# Tuning a nanobody against a Sphingomonas protein

The target was a small DUF6894 family protein from Sphingomonas, possibly just one domain of it. Its site combined a helix face, hydrophobic strand residues and an aspartate-rich loop.

Target sequence: MQRYFVNLTEHGLRITDDDGFLASGLEAARQMAVAGAREMMAADIVNGKLCLSTLIEILDENRIVLDRARFKDLIHVSGG

Starting nanobody, 123 residues: QVQLQESGGGLVQAGGSLRLSCAASGQTSSIRSMGWFRQAPGKEREFVALISLSRGTTYYADSVQGRFTISRDNAETTVYLQMNSLKPEDTAVYYCAASFFGISEPDERGLYWGQGTQVTVSS

Here is the predicted structure of the unmutated complex.
């Protein structure tokens, strides 16, 4: 088990994950981060909003960025 | 999905104490933080307290700092709000909230909400 952190950036504002979480490796940490992002988008949609440009960054215990994704890359949007 | 159930609200005299509870059920293993917001009649909902479920780090609104204490029971995915030295201005509906990110934010973005529990502090 290793500690990972997930930071969010929305409209240039960084929201830092001070506590992090434990996962067995990067792929497990990524799956947790993606699940969290999709839950956040679901809750935002219930409130009539969605910011697809929100960036997540997954960091290791030394605060090195291991992966990045934007909300738009984690869902498929069609129509419009 | 996650469901949040608050309990412990009621009527109390100014200067008294009350303890709120919030039990989470459903897909609770992914919850990163839980907390409390409140809404008085005719006012916007405001942040009260937040606790990280990973390290137990706590955050409080200035208006409750030193009077309220948030705590947790990780075995049950339950958080508590101990409210001491209550004042009439603490009167509100108190809402439990949960986040799937470990973000210590007082804003309402991406939160799951309980149904709320009424707290009334009489003078």
């Amino acid at each position: 088990m290793q500690r990972y952190f997930v930071n969010l950036t929305e409209h240039g504002l960084r929201i830092t994950d001070d506590d992090g979480f434990l996962a067995s490796g990067l792929e497990a940490a990524r799956q947790m981060a993606v699940a969290g992002a999709r839950e956040m988008m679901a809750a935002d949609i219930v409130n009539g909003k969605l910011c697809l440009s929100t960036l997540i960054e997954i960091l290791d215990e030394n605060r090195i960025v291991l992966d990045r994704a934007r909300f738009k890359d984690l869902i498929h949007v069609s129509g419009g | 999905q996650v469901q949040l159930q608050e309990s412990g609200g009621g009527l109390v005299q100014a200067g008294g104490s009350l303890r709120l509870s919030c039990a989470a059920s459903g897909q609770t293993s992914s919850i990163r933080s839980m907390g409390w917001f409140r809404q008085a009649p005719g006012k916007e909902r405001e942040f009260v307290a937040l606790i990280s479920l990973s390290r137990g780090t706590t955050y409080y609104a200035d208006s409750v700092q030193g009077r309220f204490t948030i705590s947790r029971d990780n075995a049950e995915t339950t958080v508590y709000l101990q409210m001491n030295s209550l004042k009439p201005e603490d009167t509100a509906v108190y809402y439990c909230a949960a986040s799937f990110f470990g973000i210590s934010e007082p804003d309402e973005r991406g939160l799951y909400w309980g149904q709320g529990t009424q707290v009334t502090v009489s003078s």

Every structure, gain and loss described here was computed, not measured. Numbering runs sequentially along each chain, without an antibody scheme. Each trial edited the running best, initially the starting nanobody.

## CDR3 and the hydrophobic patch

Trial 1 combined F101P and G102A in CDR3. The binder's Phe101 had nestled among target residues Val6, Leu8, Gly36, Ala37, Met40 and Ile56, while Gly102 grazed target Asp17. The calculation strongly disfavored the pair and found no reliable pose. Proline may have filled too little of this hydrophobic patch or bent the loop.

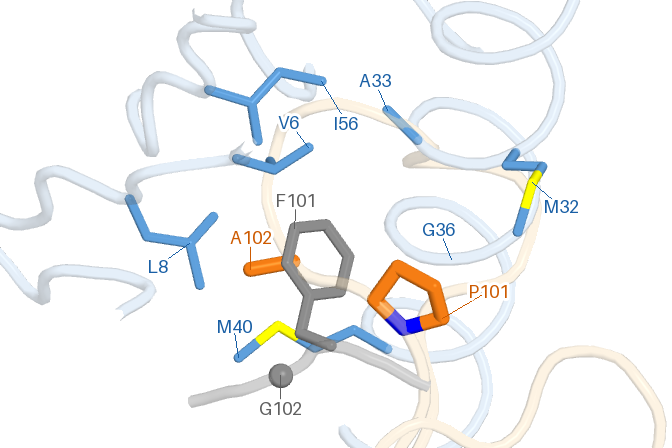
F101P and G102A overlaid on the earlier pose near target Val6, Leu8 and Met40, with old side chains gray, new ones orange and target residues blue. These views use one predicted model apiece and draw its polar contacts as dashes; the description keeps to bonds found in a majority of the models.

Trial 2 made F101G, I103L and E105L. Besides Phe101 in its patch, this involved binder Ile103, which brushed target Ile15, and Glu105, which had no lasting partner. The set was disfavored, and its placement was uncertain. Glycine has no side chain, so it probably left the patch uncovered.

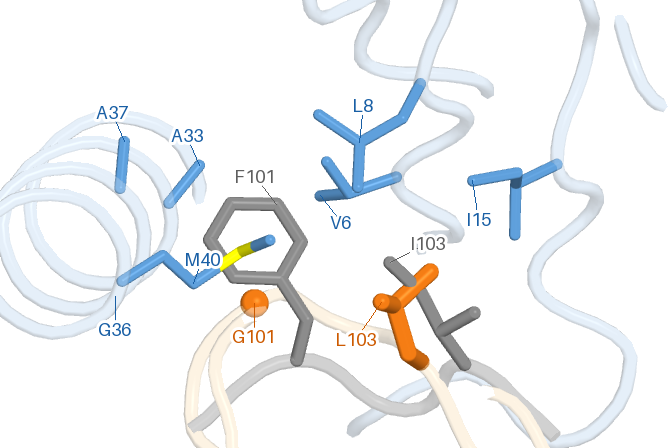
F101G and I103L near target Leu8, Ile15 and Met40.

Trial 3 paired F101W with R109L, replacing the binder's patch-filling ring and an arginine that formed a salt bridge with target Glu10. This was strongly disfavored, with no dependable pose. Tryptophan may have been too bulky, and leucine cannot pair with a carboxylate.

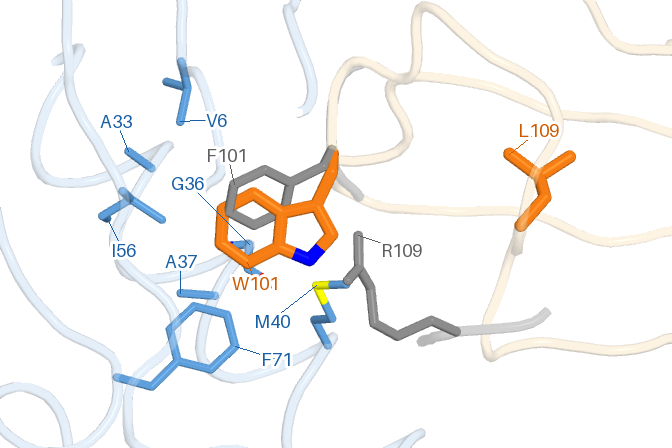
F101W and R109L overlaid on the earlier pose, with target Val6, Met40 and Phe71.

## The acidic loop and the CDR3 contacts

Trial 4 tried R32V in CDR1 and T57H in CDR2. Binder Arg32 had formed a salt bridge with target Asp17, hydrogen-bonded to the Gly20 backbone and lain against Gly20 and Phe21. Binder Thr57 had hydrogen-bonded to target Asp19. The calculation came out heavily against the variant and could not place it confidently. Valine lacks the charge and reach that seemed to suit this acidic loop.

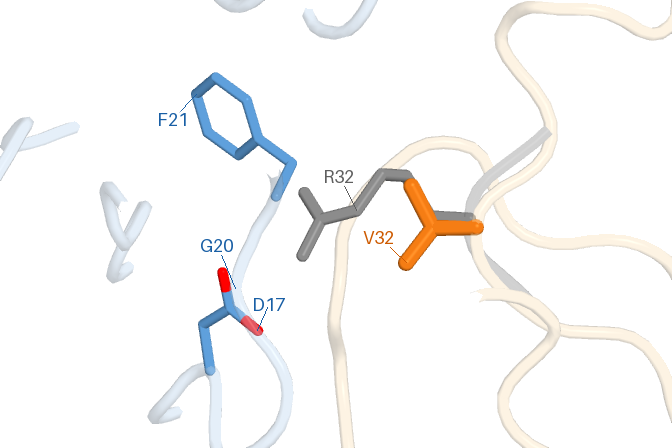
R32V beside target Asp17, Gly20 and Phe21.

Trial 5 brought together T57P, F101I and R109F, at binder positions touching target Asp19, the hydrophobic patch and Glu10, respectively. It was strongly disfavored, without a settled pose. Proline cannot donate a hydrogen bond and phenylalanine cannot form a salt bridge, so isoleucine's fit could not be judged separately.

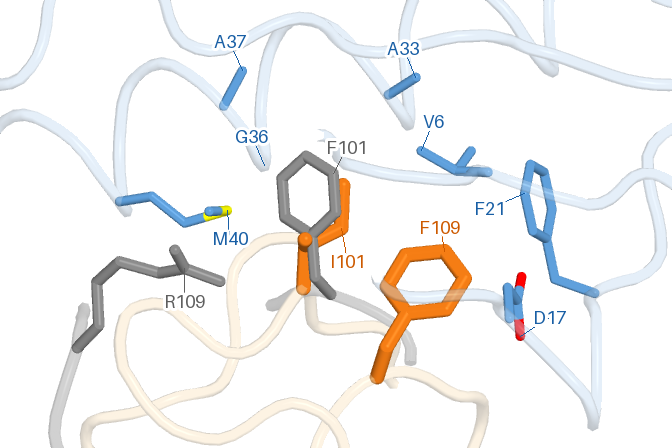
F101I and R109F with target Val6, Phe21 and Met40.

In trial 6, F100G and R109T replaced a binder ring resting on target Gly36 and Glu39, and the arginine paired with Glu10. The calculation disfavored this by a wide margin and gave no trustworthy pose. Lost helix packing and lost charge could both have contributed.

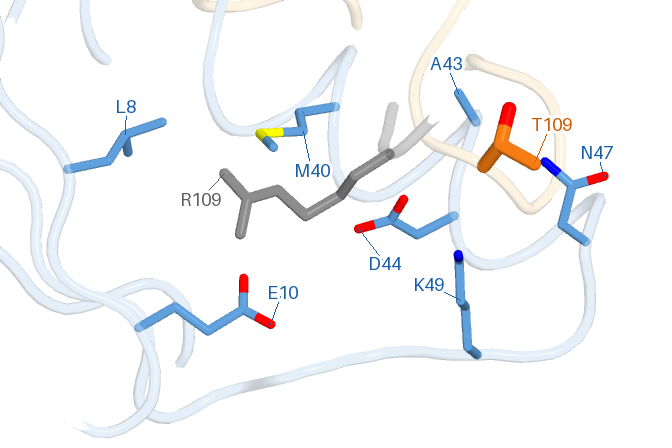
R109T overlaid on the earlier pose near target Glu10, Met40 and Asp44.

Trial 7 used I103A and R109S, shortening the binder side chains that met target Ile15 and Glu10. The result was disfavored, its position unresolved. Because the isoleucine contact had been marginal, the missing salt bridge seemed the likelier cause.

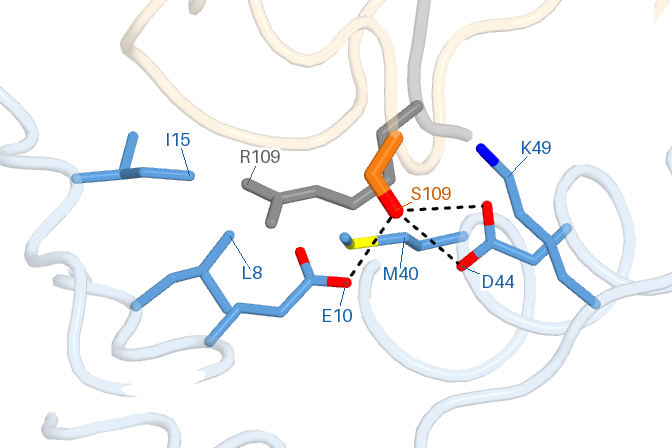
R109S near target Glu10, Met40 and Asp44.

## The helix face

Trial 8 combined F101L with Y112H. Binder Phe101 had occupied the patch, while Tyr112 had hydrogen-bonded to target Glu39 and leaned on Glu39 and Ala43. The calculation favored the pair, which became the running best.

Leu101 packed against target Leu8 and Met40, while His112 lay against Glu39 and hydrogen-bonded to its backbone. Binder Arg55 and Arg109 gained salt bridges to target Asp19 and Asp44, respectively, although binder Ser52 stopped packing on Asp19. Leucine may have covered the patch while letting nearby charges settle closer, but neither edit was tested alone.

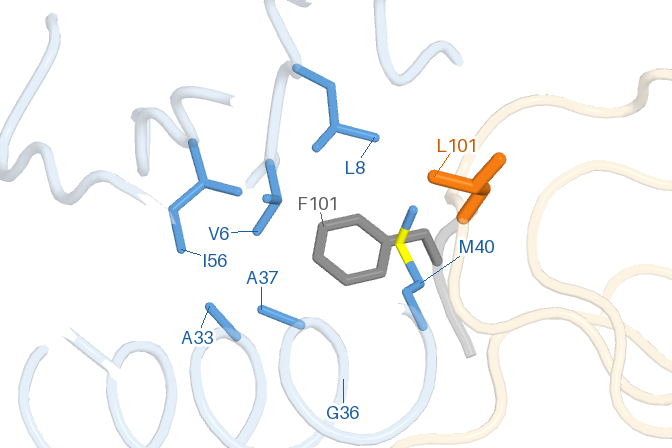
F101L among target Val6, Leu8, Ala37 and Met40.

## CDR1, CDR2 and the acidic residues

Trial 9 made I31L, S54F and G102P. Binder Ile31 had no steady partner, Ser54 hydrogen-bonded to target Arg3 and the Gly20 backbone, and Gly102 skimmed target Asp17 and Asp18. These edits were favored and carried forward.

Phe54 spread across target Arg3, Asp19, Gly20 and Leu22, with a backbone hydrogen bond to Asp19. Pro102 packed against target Leu8 and Asp17, while Leu31 still made no steady contact. Binder Arg55 shifted its hydrogen bonding to include the target's Asp18 backbone, and Ser52 regained its packing. Broader surface coverage and a stiffer CDR3 could both have helped.

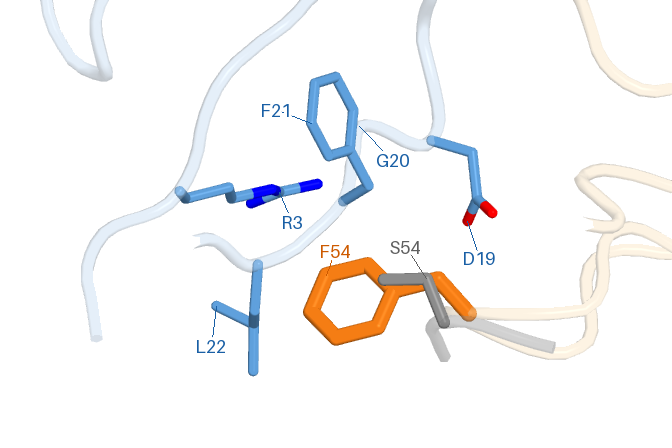
S54F beside target Arg3, Asp19, Gly20 and Leu22.

Trial 10 introduced R32Y and P102M. Binder Arg32 had engaged target Asp17, Gly20 and Phe21, and Pro102 had touched Leu8 and Asp17. The calculation strongly disfavored them, leaving the pose uncertain. Tyrosine, like valine earlier, removed the positive charge, and methionine may have loosened the loop.

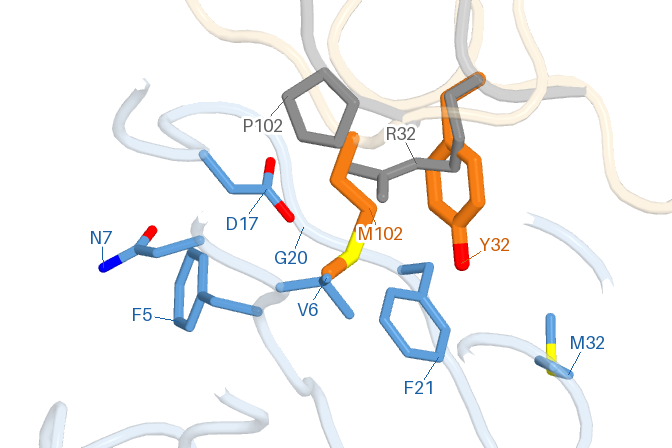
P102M and R32Y overlaid on the earlier pose near target Asp17, Gly20 and Phe21.

Trial 11 tested S52T, S104Y and R109K. Binder Ser52 hydrogen-bonded to target Asp19, and Ser104 rested on Ile15. Binder Arg109 now bridged target Glu10 and Asp44, packed on Met40 and hydrogen-bonded to Thr54. The trio was heavily disfavored and had no convincing pose. Lysine kept the charge but perhaps could not reproduce arginine's spread of hydrogen bonds; crowding by tyrosine was another possibility.

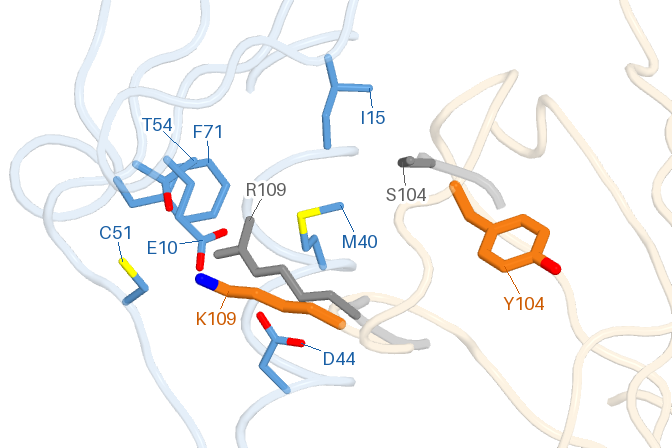
R109K and S104Y near target Glu10, Ile15 and Asp44.

Trial 12 applied R55H and R109V. Binder Arg55 had a salt bridge to target Asp19 and a hydrogen bond to the Asp18 backbone, despite lying near the like-charged Arg3. Binder Arg109 spanned target Glu10 and Asp44. Strongly disfavored, the variant could not be positioned reliably. Valine and mostly neutral histidine probably matched these acidic surfaces poorly.

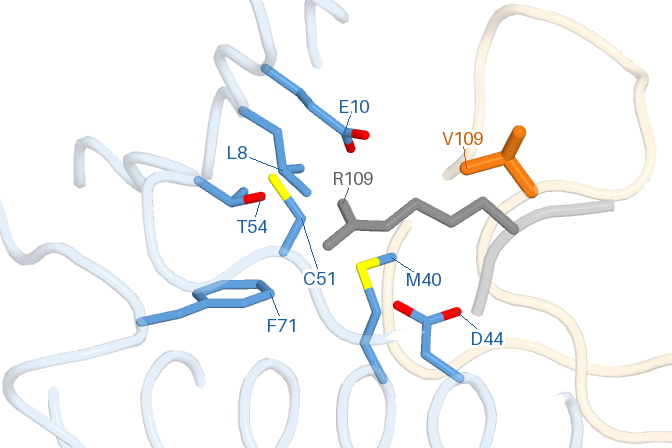
R109V overlaid on the earlier pose near target Glu10, Asp44 and Thr54.

## The rim and the polar contacts

Trial 13 paired S30L with I103V. Binder Ser30 had no persistent contact, and Ile103 only brushed target Ile15. The calculation favored this variant, making it the running best. Leu30 reached target Met32 on the helix, while Val103 still just grazed Ile15. The added hydrophobic contact was a plausible explanation, though it was not isolated.

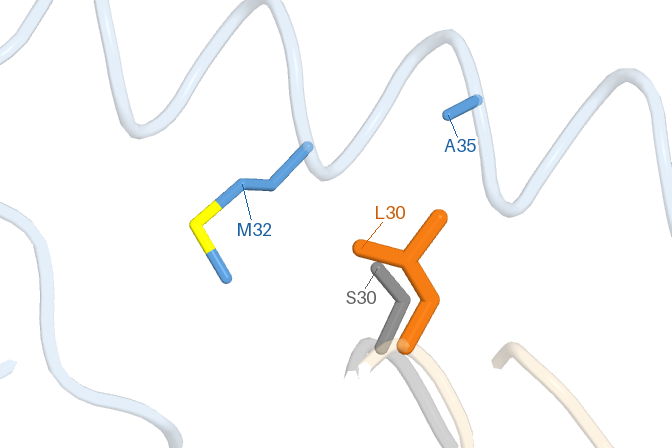
S30L beside target Met32 and Ala35.

Trial 14 combined F54Y and G110M. Binder Phe54 covered target Arg3, Asp19, Gly20 and Leu22, and the Gly110 backbone hydrogen-bonded to target Asp44. The pair was strongly disfavored, with no secure pose. A side chain at 110 may have disturbed that backbone contact, or tyrosine's hydroxyl may have fitted poorly.

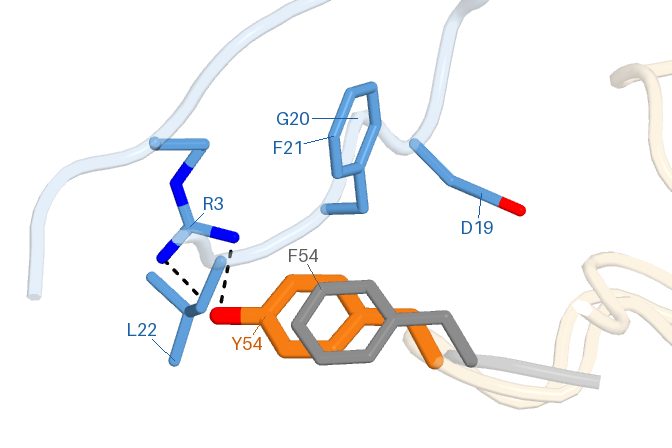
F54Y near target Arg3, Asp19 and Leu22.

Trial 15 made F54I and R109Y, replacing that same binder ring and the arginine between target Glu10 and Asp44. The calculation again came out strongly against the edits. Ile54 touched only target Asp19, and Tyr109 lay against Glu10, His11 and Lys49 without salt bridges. Binder Arg32 also lost its packing on target Gly20 and Phe21. Reduced coverage and lost charge pairing probably both mattered.

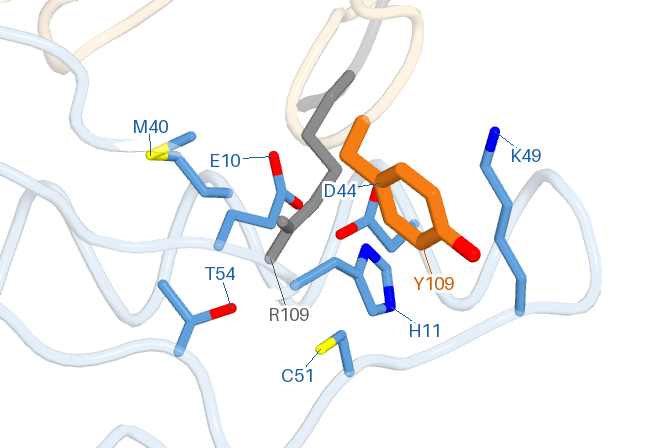
R109Y among target Glu10, His11, Asp44 and Lys49.

Trial 16 tried Y59W and F100H. Binder Tyr59 had no regular partner, while Phe100 rested on target Gly36 and Glu39. This was disfavored by a large margin, and no clear pose emerged. Histidine, like glycine before it, offered less hydrophobic surface, which may have weakened the predicted helix contact.

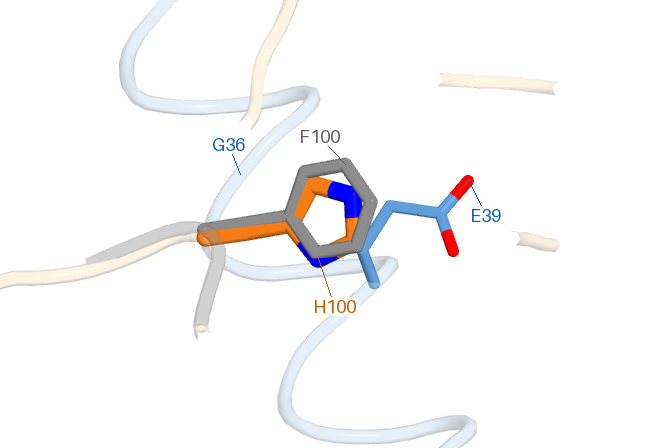
F100H beside target Gly36 and Glu39.

Trial 17 grouped S52T, S99T and V103L. Binder Ser52 hydrogen-bonded to and packed on target Asp19, while Ser99 and Val103 grazed Met40 and Ile15, respectively. The calculation disfavored the set. Thr52 and Leu103 kept those contacts, Thr99 lost its faint one, and binder Arg109 added packing on target Glu10. These small changes did not explain the outcome.

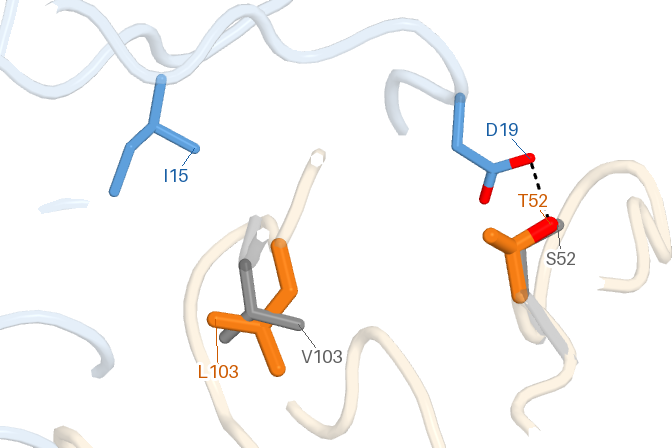
S52T and V103L with target Asp19 and Ile15.

## What the target wants

The best design came from trial 13 and carried S30L, I31L, S54F, F101L, G102P, I103V and Y112H. The calculation strongly favored it over the start, with moderate confidence in the predicted interface.

Final sequence: QVQLQESGGGLVQAGGSLRLSCAASGQTSLLRSMGWFRQAPGKEREFVALISLFRGTTYYADSVQGRFTISRDNAETTVYLQMNSLKPEDTAVYYCAASFLPVSEPDERGLHWGQGTQVTVSS

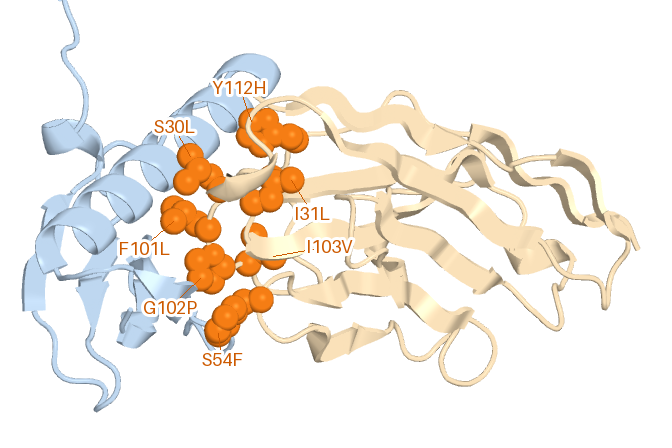
The final complex, with the target pale blue, the binder pale orange and side chains differing from the start as orange spheres.

The predictions favored a hydrophobic center flanked by positive charges. Centrally, that meant binder Leu101 against target Leu8, Gly36, Ala37, Met40 and Phe71, with Phe100 on the helix and Pro102 alongside. At the edges, they favored binder Leu30 on target Met32, the flat Phe54 ring near Leu22, and His112 at the Glu39 backbone.

For the acidic regions, the preferred designs kept binder Arg32 at target Asp17, Arg55 and a small Ser52 at Asp19, and Arg109 between Glu10 and Asp44. Binder Gly110 supplied a backbone hydrogen bond to that same Asp44.

Since edits always came in groups, single-position preferences remain inferences. The predictions argued against replacing those arginines (even with lysine at 109), putting glycine, proline or tryptophan at 101, giving up phenylalanine at 54 or 100, or adding bulk at 110.